# Designing a minibinder against the sulfur carrier ThiS

ThiS, here from Gammaproteobacteria, is a small protein that carries sulfur for thiamine biosynthesis. The site we are looking at spans neighbouring strands, the adjoining loops and a short helix.

Here is the target: MPKLSLNGEQITLLDLKSLSSLLDDQGYQSQKIAVAINGSFVPRSQYGETMVNDNDEVDVIQAVGGG

And here is our starting design, an 82-residue helical minibinder: SKKEEAKKLLKKLRKEAKEAAEKGDKESEKKVIKTFDELANVAKKEYSKGAKFFELMAEAVANMKPEVVEEIIEFFEAIINN

The two are predicted to dock like this:
């Protein structure tokens, strides 16, 4: 099972999935966010084509809210 | 104010990004990179929730695709206006 870091927290996935699916599963759908994988920015146009891999470090930054 | 300074730099960045997309030369792209660096420095101090994002964005801006720059600008607008 793939394992990855999301905002510094390790999560285990049932299977490989796209970045888009990961964001939806984590509750980020349609929110104004910015995403980086392993220190590299991923534009929104590439979310569906980008696969998250085992041991990836994913950072999600929300533009809106008190966070 | 620092918020007003960020808004001015953002307007400048948007104008320079449009010019760079139309011309596609390195001179226009250097202006975008310089203005982004100025904006990032101001924004990191005011909007700590995005500090890591601003550091990561500097490398992305250096590789300038127009749709990436537009997305960066939209994200900054959302941060600054909220």
């Amino acid at each position: 099972m793939p394992k990855l870091s999301l905002n510094g927290e390790q999560i285990t996935l049932l299977d490989l999935k796209s970045l888009s699916s990961l964001l939806d599963d984590q509750g980020y759908q349609s929110q104004k966010i910015a995403v980086a994988i392993n220190g590299s920015f991923v534009p929104r146009s590439q979310y569906g084509e980008t696969m998250v891999n085992d041991n990836d470090e994913v950072d999600v930054i929300q533009a809106v809210g008190g966070g | 104010s620092k918020k007003e300074e960020a808004k001015k730099l953002l307007k400048k960045l948007r104008k320079e990004a449009k010019e760079a997309a139309e011309k596609g030369d390195k001179e226009s792209e250097k202006k975008v990179i310089k203005t982004f660096d100025e904006l990032a420095n101001v924004a990191k101090k005011e909007y700590s929730k995005g500090a890591k994002f601003f550091e990561l964005m500097a490398e992305a801006v250096a590789n300038m695709k127009p749709e990436v720059v537009e997305e960066i600008i939209e994200f900054f607008e959302a941060i600054i206006n909220n």

All structures and binding effects are computed rather than measured, so they may be mistaken.

The binder's third helix lies against the target's Ala34, Gly39, Phe41, Asp59 and Ile61, while its fourth extends from target Arg44 to Ala63. Every mutation is in the binder, and each candidate is made from, and compared with, the best design so far, which we call the template.

## Candidate 1

We begin with Lys3→Arg and Phe53→Met, and predicted affinity increases. Position 3, in the first helix, has no steady contact either way. In the third helix, Met53 keeps the phenylalanine's contacts with target Ala34 and Ile61 and adds Val35, Ala36 and Asp59. Its flexibility may suit these strands, though neither mutation is tested alone. Both enter the template.

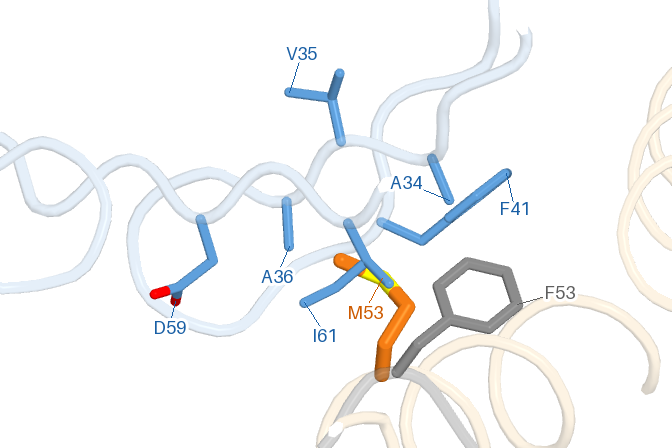
Phe53→Met near target Ala34, Val35, Ala36, Asp59 and Ile61, with the old side chain gray, the new one orange and the target blue. Each close-up shows one of several predicted models, with close polar atoms joined by dashes; the text follows the consensus of the predictions, so the two can differ.

## Candidate 2

Met57→Ile, also in the third helix, is inferior by the score. The methionine rests against target Phe41, but with isoleucine the binder cannot be placed reliably. Perhaps a shorter, branched side chain fits that ring poorly.

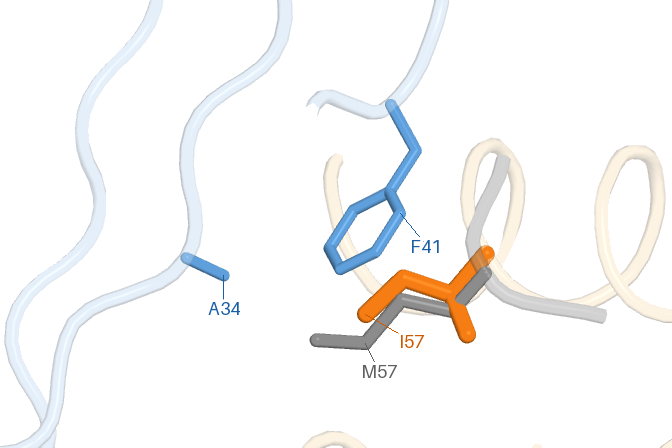
Met57→Ile beside target Ala34 and Phe41.

## Candidate 3

With Met53→Glu, Glu71→Leu and Phe75→Val, predicted affinity decreases sharply, and no trustworthy complex emerges. In the template's fourth helix, Glu71 hydrogen-bonds to the backbone of target Arg44, and Phe75 covers target Ile33, Ala34 and Ile61 through Ala63. Leucine cannot make that bond, valine covers less, and Glu53 would bring negative charge near target Asp59. Any of these could contribute.

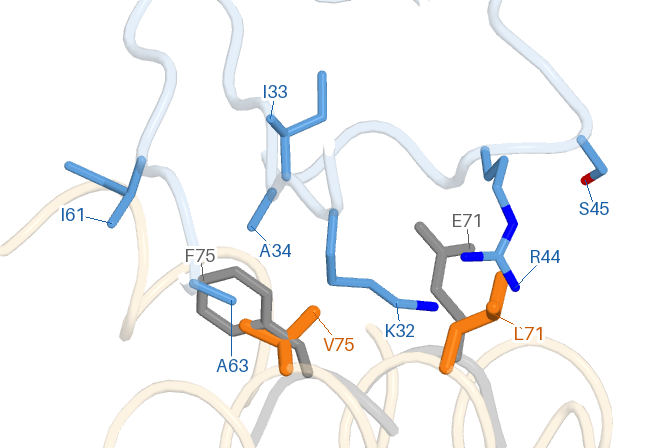
Phe75→Val and Glu71→Leu laid onto the template's pose, near target Ile33, Ala34, Arg44 and Ile61.

## Candidate 4

Lys52→Arg, Glu71→Thr and Phe75→Asn together are far inferior by the score, and the binding mode is uncertain. Arginine could in principle preserve Lys52's salt bridge to target Asp59. The likelier trouble is a short threonine missing target Arg44, or a polar asparagine facing a hydrophobic patch.

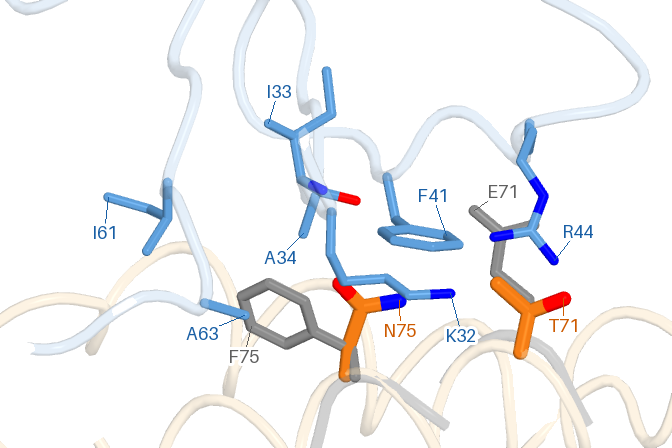
Phe75→Asn and Glu71→Thr laid onto the template's pose, near target Ala34, Phe41, Arg44 and Ile61.

## Candidate 5

Next come Met57→Lys and Glu71→Phe, and predicted affinity decreases steeply. We have no dependable structure to inspect, but the pair would put a charge beside target Phe41 and remove the hydrogen bond to target Arg44.

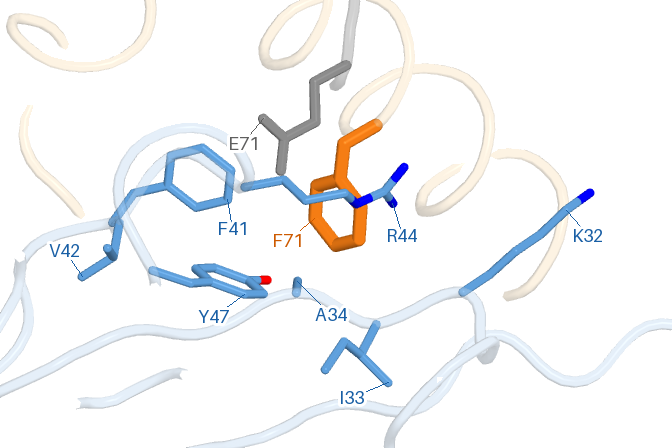
Glu71→Phe among target Phe41, Val42 and Arg44.

## Candidate 6

Combining Met53→Ser, Leu56→Phe and Phe75→His proves far inferior by the score, with no settled placement. Serine and histidine offer the target's strands less hydrophobic surface, while phenylalanine may crowd target Gly39, which Leu56 touches. We cannot separate these effects.

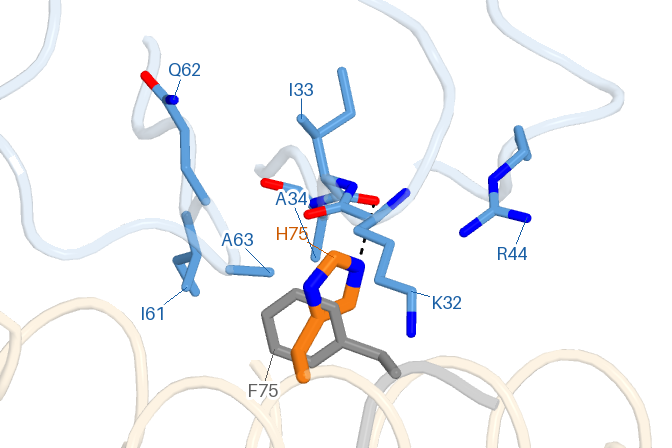
Phe75→His near target Ile33, Ala34, Ile61 and Ala63.

## Candidate 7

Glu71→Tyr, Ile72→Leu and Ala78→Phe, all in the fourth helix, bring a large decrease in predicted affinity. In the template, Ile72 meets target Phe41 and Ala78 just grazes target Lys32 and Ala63. The new rings may not fit, but the docking is too uncertain to tell.

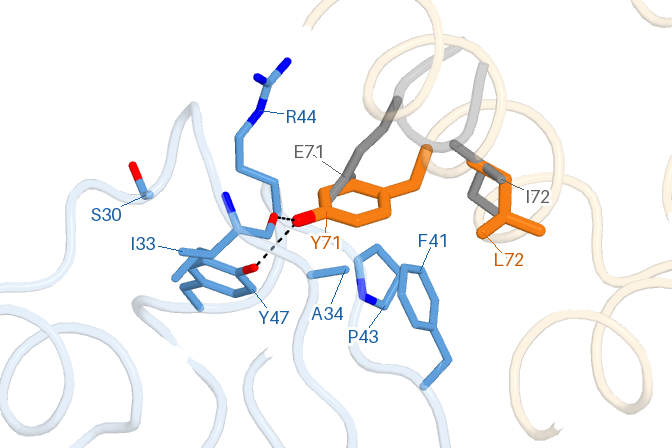
Glu71→Tyr and Ile72→Leu near target Phe41, Pro43 and Arg44.

## Candidate 8

Glu71→Gln with Ile72→Met leaves predicted affinity about unchanged. Glutamine keeps the hydrogen bond to target Arg44's backbone, suggesting that this bond needs no charge, and methionine still touches target Phe41. Some packing disappears elsewhere, including that of binder Ala60 against the same ring. We keep the template.

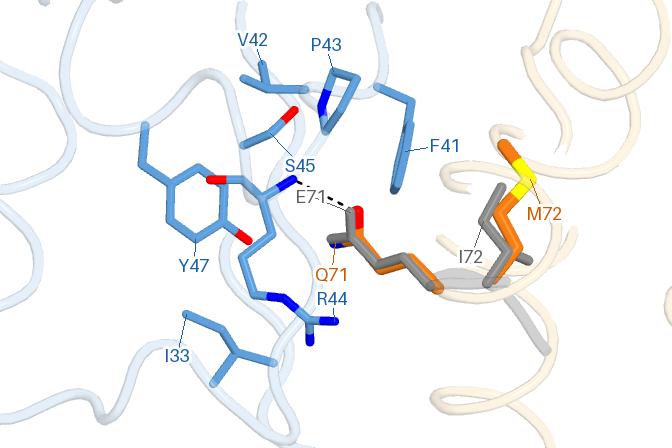
Glu71→Gln and Ile72→Met near target Phe41, Pro43 and Arg44.

## Candidate 9

Ile72→Phe on its own is inferior by the score. Where isoleucine leans on target Phe41, the new ring makes no lasting contact. This space appears to prefer an aliphatic side chain.

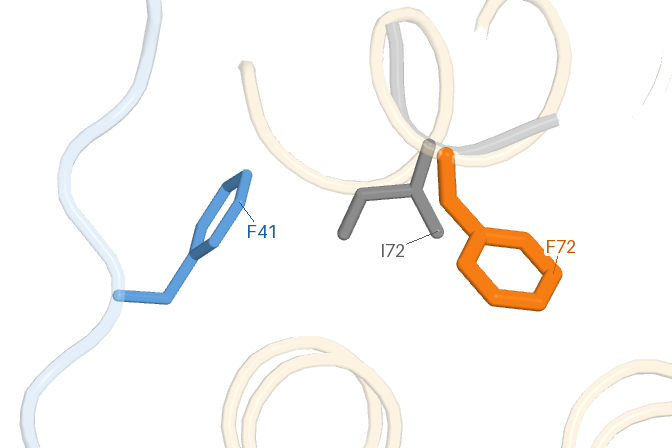
Ile72→Phe beside target Phe41.

## Candidate 10

For Met53→Ile, Leu56→Arg and Ala78→Phe, predicted affinity decreases greatly, and the complex is poorly defined. Isoleucine may lack methionine's reach across the target's strands, and arginine puts a long, charged group by target Gly39. The bulk added at binder position 78 is another possible cause.

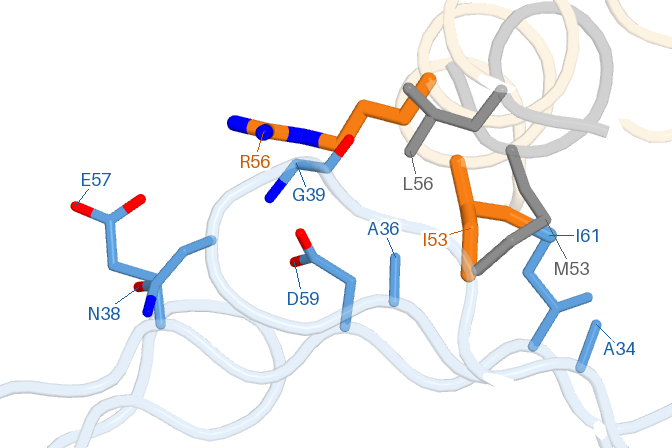
Met53→Ile and Leu56→Arg near target Ala34, Ala36, Gly39 and Asp59.

## Candidate 11

Leu56→Ile, in the third helix, is far superior by the score. Leucine touches only target Gly39, whereas isoleucine also reaches Ala36, Ser40 and Phe41. The two are isomers, so shape is the likely explanation: branching nearer the backbone seems to fill this corner better. Binder Lys52 also settles against target Asp59, and binder Glu67 gains a hydrogen bond to target Ser45. This becomes the template.

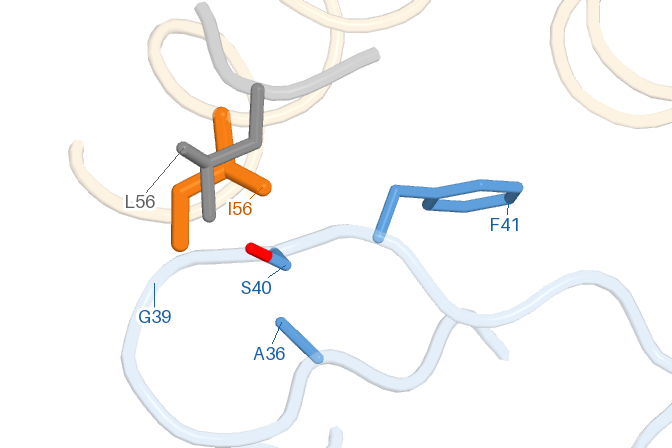
Leu56→Ile among target Ala36, Gly39, Ser40 and Phe41.

## Candidate 12

With Ile56→Gln, predicted affinity decreases. Contact shrinks back to target Gly39 alone, and binder Lys52 and Glu71 lose their packing against target Asp59 and Phe41, respectively. That supports the idea that this corner needs a compact, hydrophobic shape.

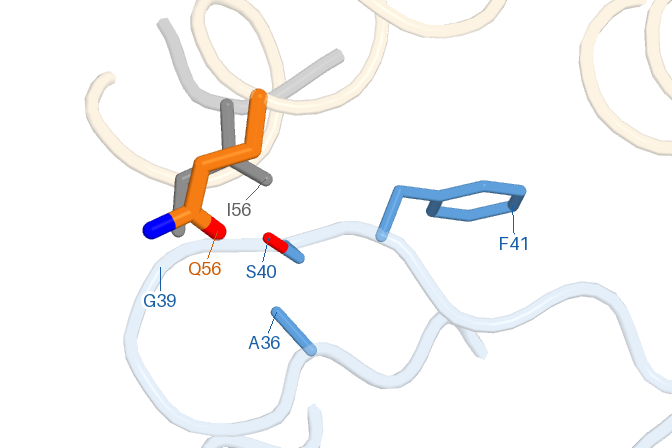
Ile56→Gln among target Ala36, Gly39, Ser40 and Phe41.

## Candidate 13

Gly50→Phe, early in the third helix, is about level by the score. Glycine hardly reaches target Ile61, and phenylalanine rests against it, so an extra contact does not guarantee a gain. The template stays.

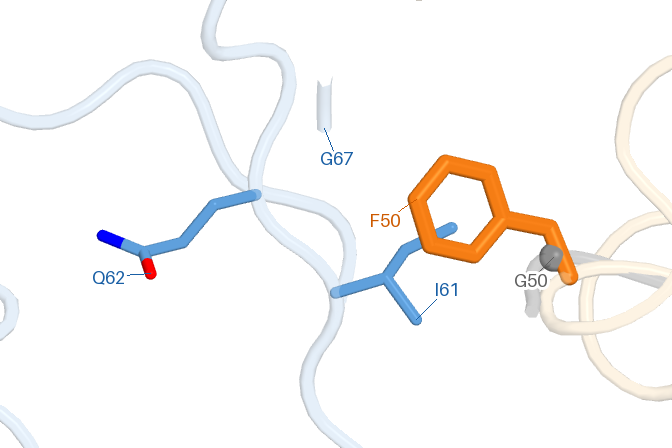
Gly50→Phe near target Ile61 and Gln62.

## Candidate 14

Val68→Ala and Phe75→Leu decrease predicted affinity by a wide margin. Alanine still touches target Phe41 but loses Pro43. Leucine keeps target Ile33 and Ala34 and picks up Lys32 and Phe41, but gives up Ile61 through Ala63. New contacts from binder Asn82 to target Ala63 and Val64 apparently cannot compensate for the smaller side chains.

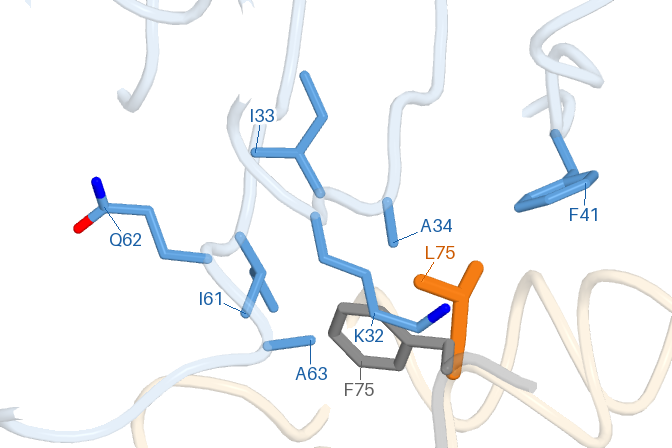
Phe75→Leu near target Lys32, Ile33, Ala34, Phe41 and Ile61.

## Candidate 15

Gly50→Phe, Asn63→Lys and Ile79→Leu together are superior by the score. Phe50 again meets target Ile61, binder position 63 stays clear of the interface, and Leu79 touches target Ala63 as isoleucine did. Binder Ala78 now rests against target Lys32. Since Phe50 alone made little difference, the gain presumably involves the other mutations, though the contacts don't establish how. We carry all three forward.

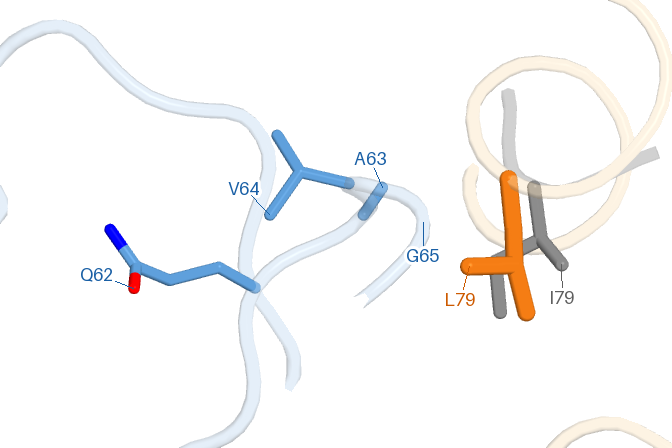
Ile79→Leu near target Gln62, Ala63 and Val64.

## Candidate 16

Met53→Leu with Phe75→Ile is far inferior by the score. Leu53 gains target Val60 but loses Val35 and Ala36, and Ile75 retains only target Ile33 and Ala34. Other binder residues pick up contacts with target Ala34 and Ile61, yet binder Glu71's salt bridge to target Arg44 is gone. Being hydrophobic does not seem sufficient for this pair of positions.

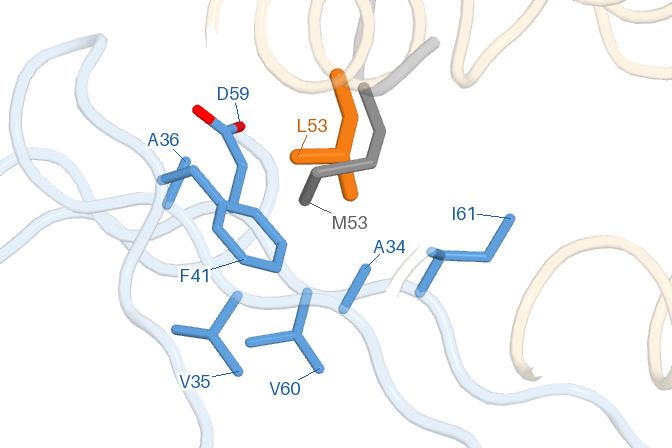
Met53→Leu near target Ala34, Val35, Ala36, Val60 and Ile61.

## Candidate 17

With Tyr47→Met, Phe50→Val and Glu74→Gln, predicted affinity decreases sharply. The binder's loop residue 47 loses touch with target Gly65, while Val50 still reaches target Ile61. Gln74 trades salt bridges with target Lys32 and Arg44 for a hydrogen bond to Arg44, and binder Glu67 lets go of target Ser45. The missing charge is a plausible cause, but it is not isolated.

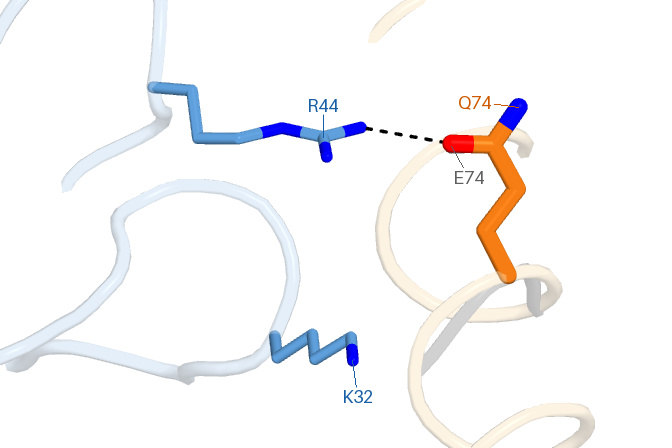
Glu74→Gln beside target Lys32 and Arg44.

## Candidate 18

Ala60→Gln, Val68→Met and Phe75→Trp are far inferior by the score. Gln60 still touches target Phe41, and Met68 still touches Phe41 and Pro43. Tryptophan keeps phenylalanine's partners, adding target Lys32 and a hydrogen bond to Ile61's backbone. Only binder Ile56's contact with target Ser40 disappears, so the contacts hardly explain the drop. The larger side chains may strain the fit.

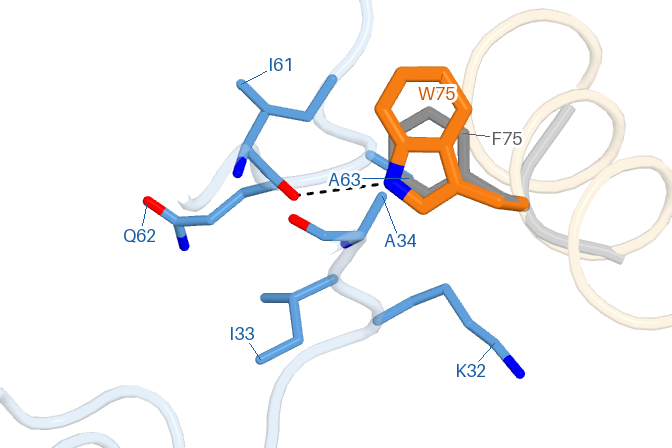
Phe75→Trp near target Lys32, Ile33, Ala34, Ile61 and Ala63.

## Candidate 19

Glu71→Phe, this time alone, decreases predicted affinity. The ring lies against target Phe41 and Arg44, but loses Pro43 along with both the hydrogen bond and the salt bridge to Arg44. Binder Glu74 loses its bridge to that arginine too. Packing seems a poor substitute for these polar interactions.

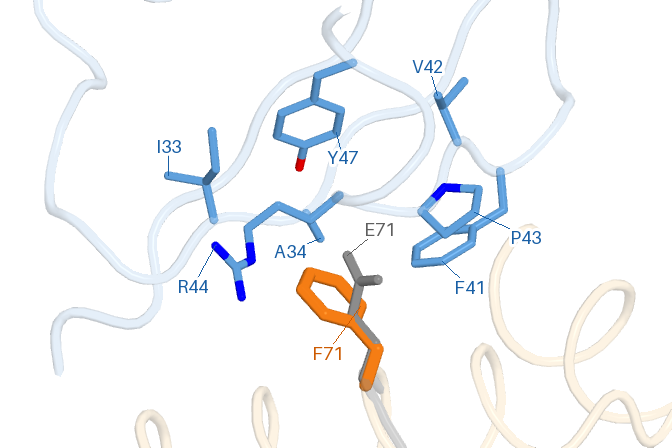
Glu71→Phe near target Phe41, Pro43 and Arg44.

## What this target wants

Our best design is candidate 15, which carries Lys3→Arg, Gly50→Phe, Phe53→Met, Leu56→Ile, Asn63→Lys and Ile79→Leu. It is far superior to the start by the score, and its interface is predicted with confidence.

Here is its sequence: SKREEAKKLLKKLRKEAKEAAEKGDKESEKKVIKTFDELANVAKKEYSKFAKMFEIMAEAVAKMKPEVVEEIIEFFEALINN

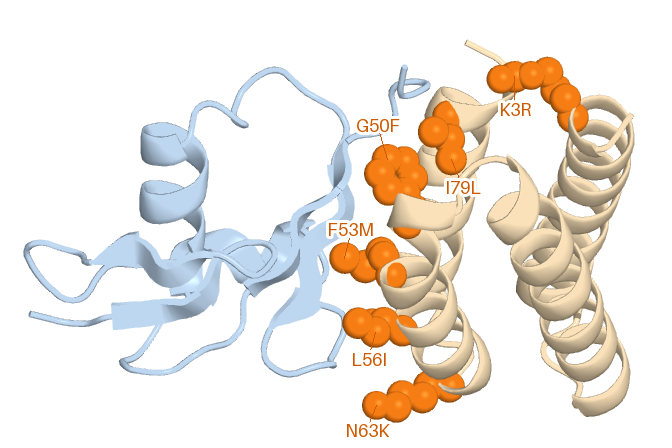
The final complex, with the target pale blue, the binder pale orange and side chains that differ from the start as orange spheres.

The predictions favor a closely fitted hydrophobic centre. The clearest case is isoleucine at binder position 56, against target Ala36 and Gly39 through Phe41. They also favor a flexible methionine at binder position 53 and phenylalanine at 75, covering target Ala34 and Ile61, although that evidence comes from combined mutations. Around target Phe41, the binder fares best with the nonpolar Met57, Ala60, Val68 and Ile72.

At the rim, the predictions favor polar partners. Binder position 71 should accept a hydrogen bond from target Arg44's backbone, as glutamate or glutamine does. Binder Glu74 pairs with target Lys32 and Arg44, and binder Lys52 with target Asp59, though neither is tested alone.

The predictions argue against isoleucine at binder position 57, rings at 71 or 72, and polar residues in the hydrophobic centre. Every candidate that replaces binder Phe75, with something smaller or larger, also fares much worse. Throughout, fit appears to matter more than simply adding bulk.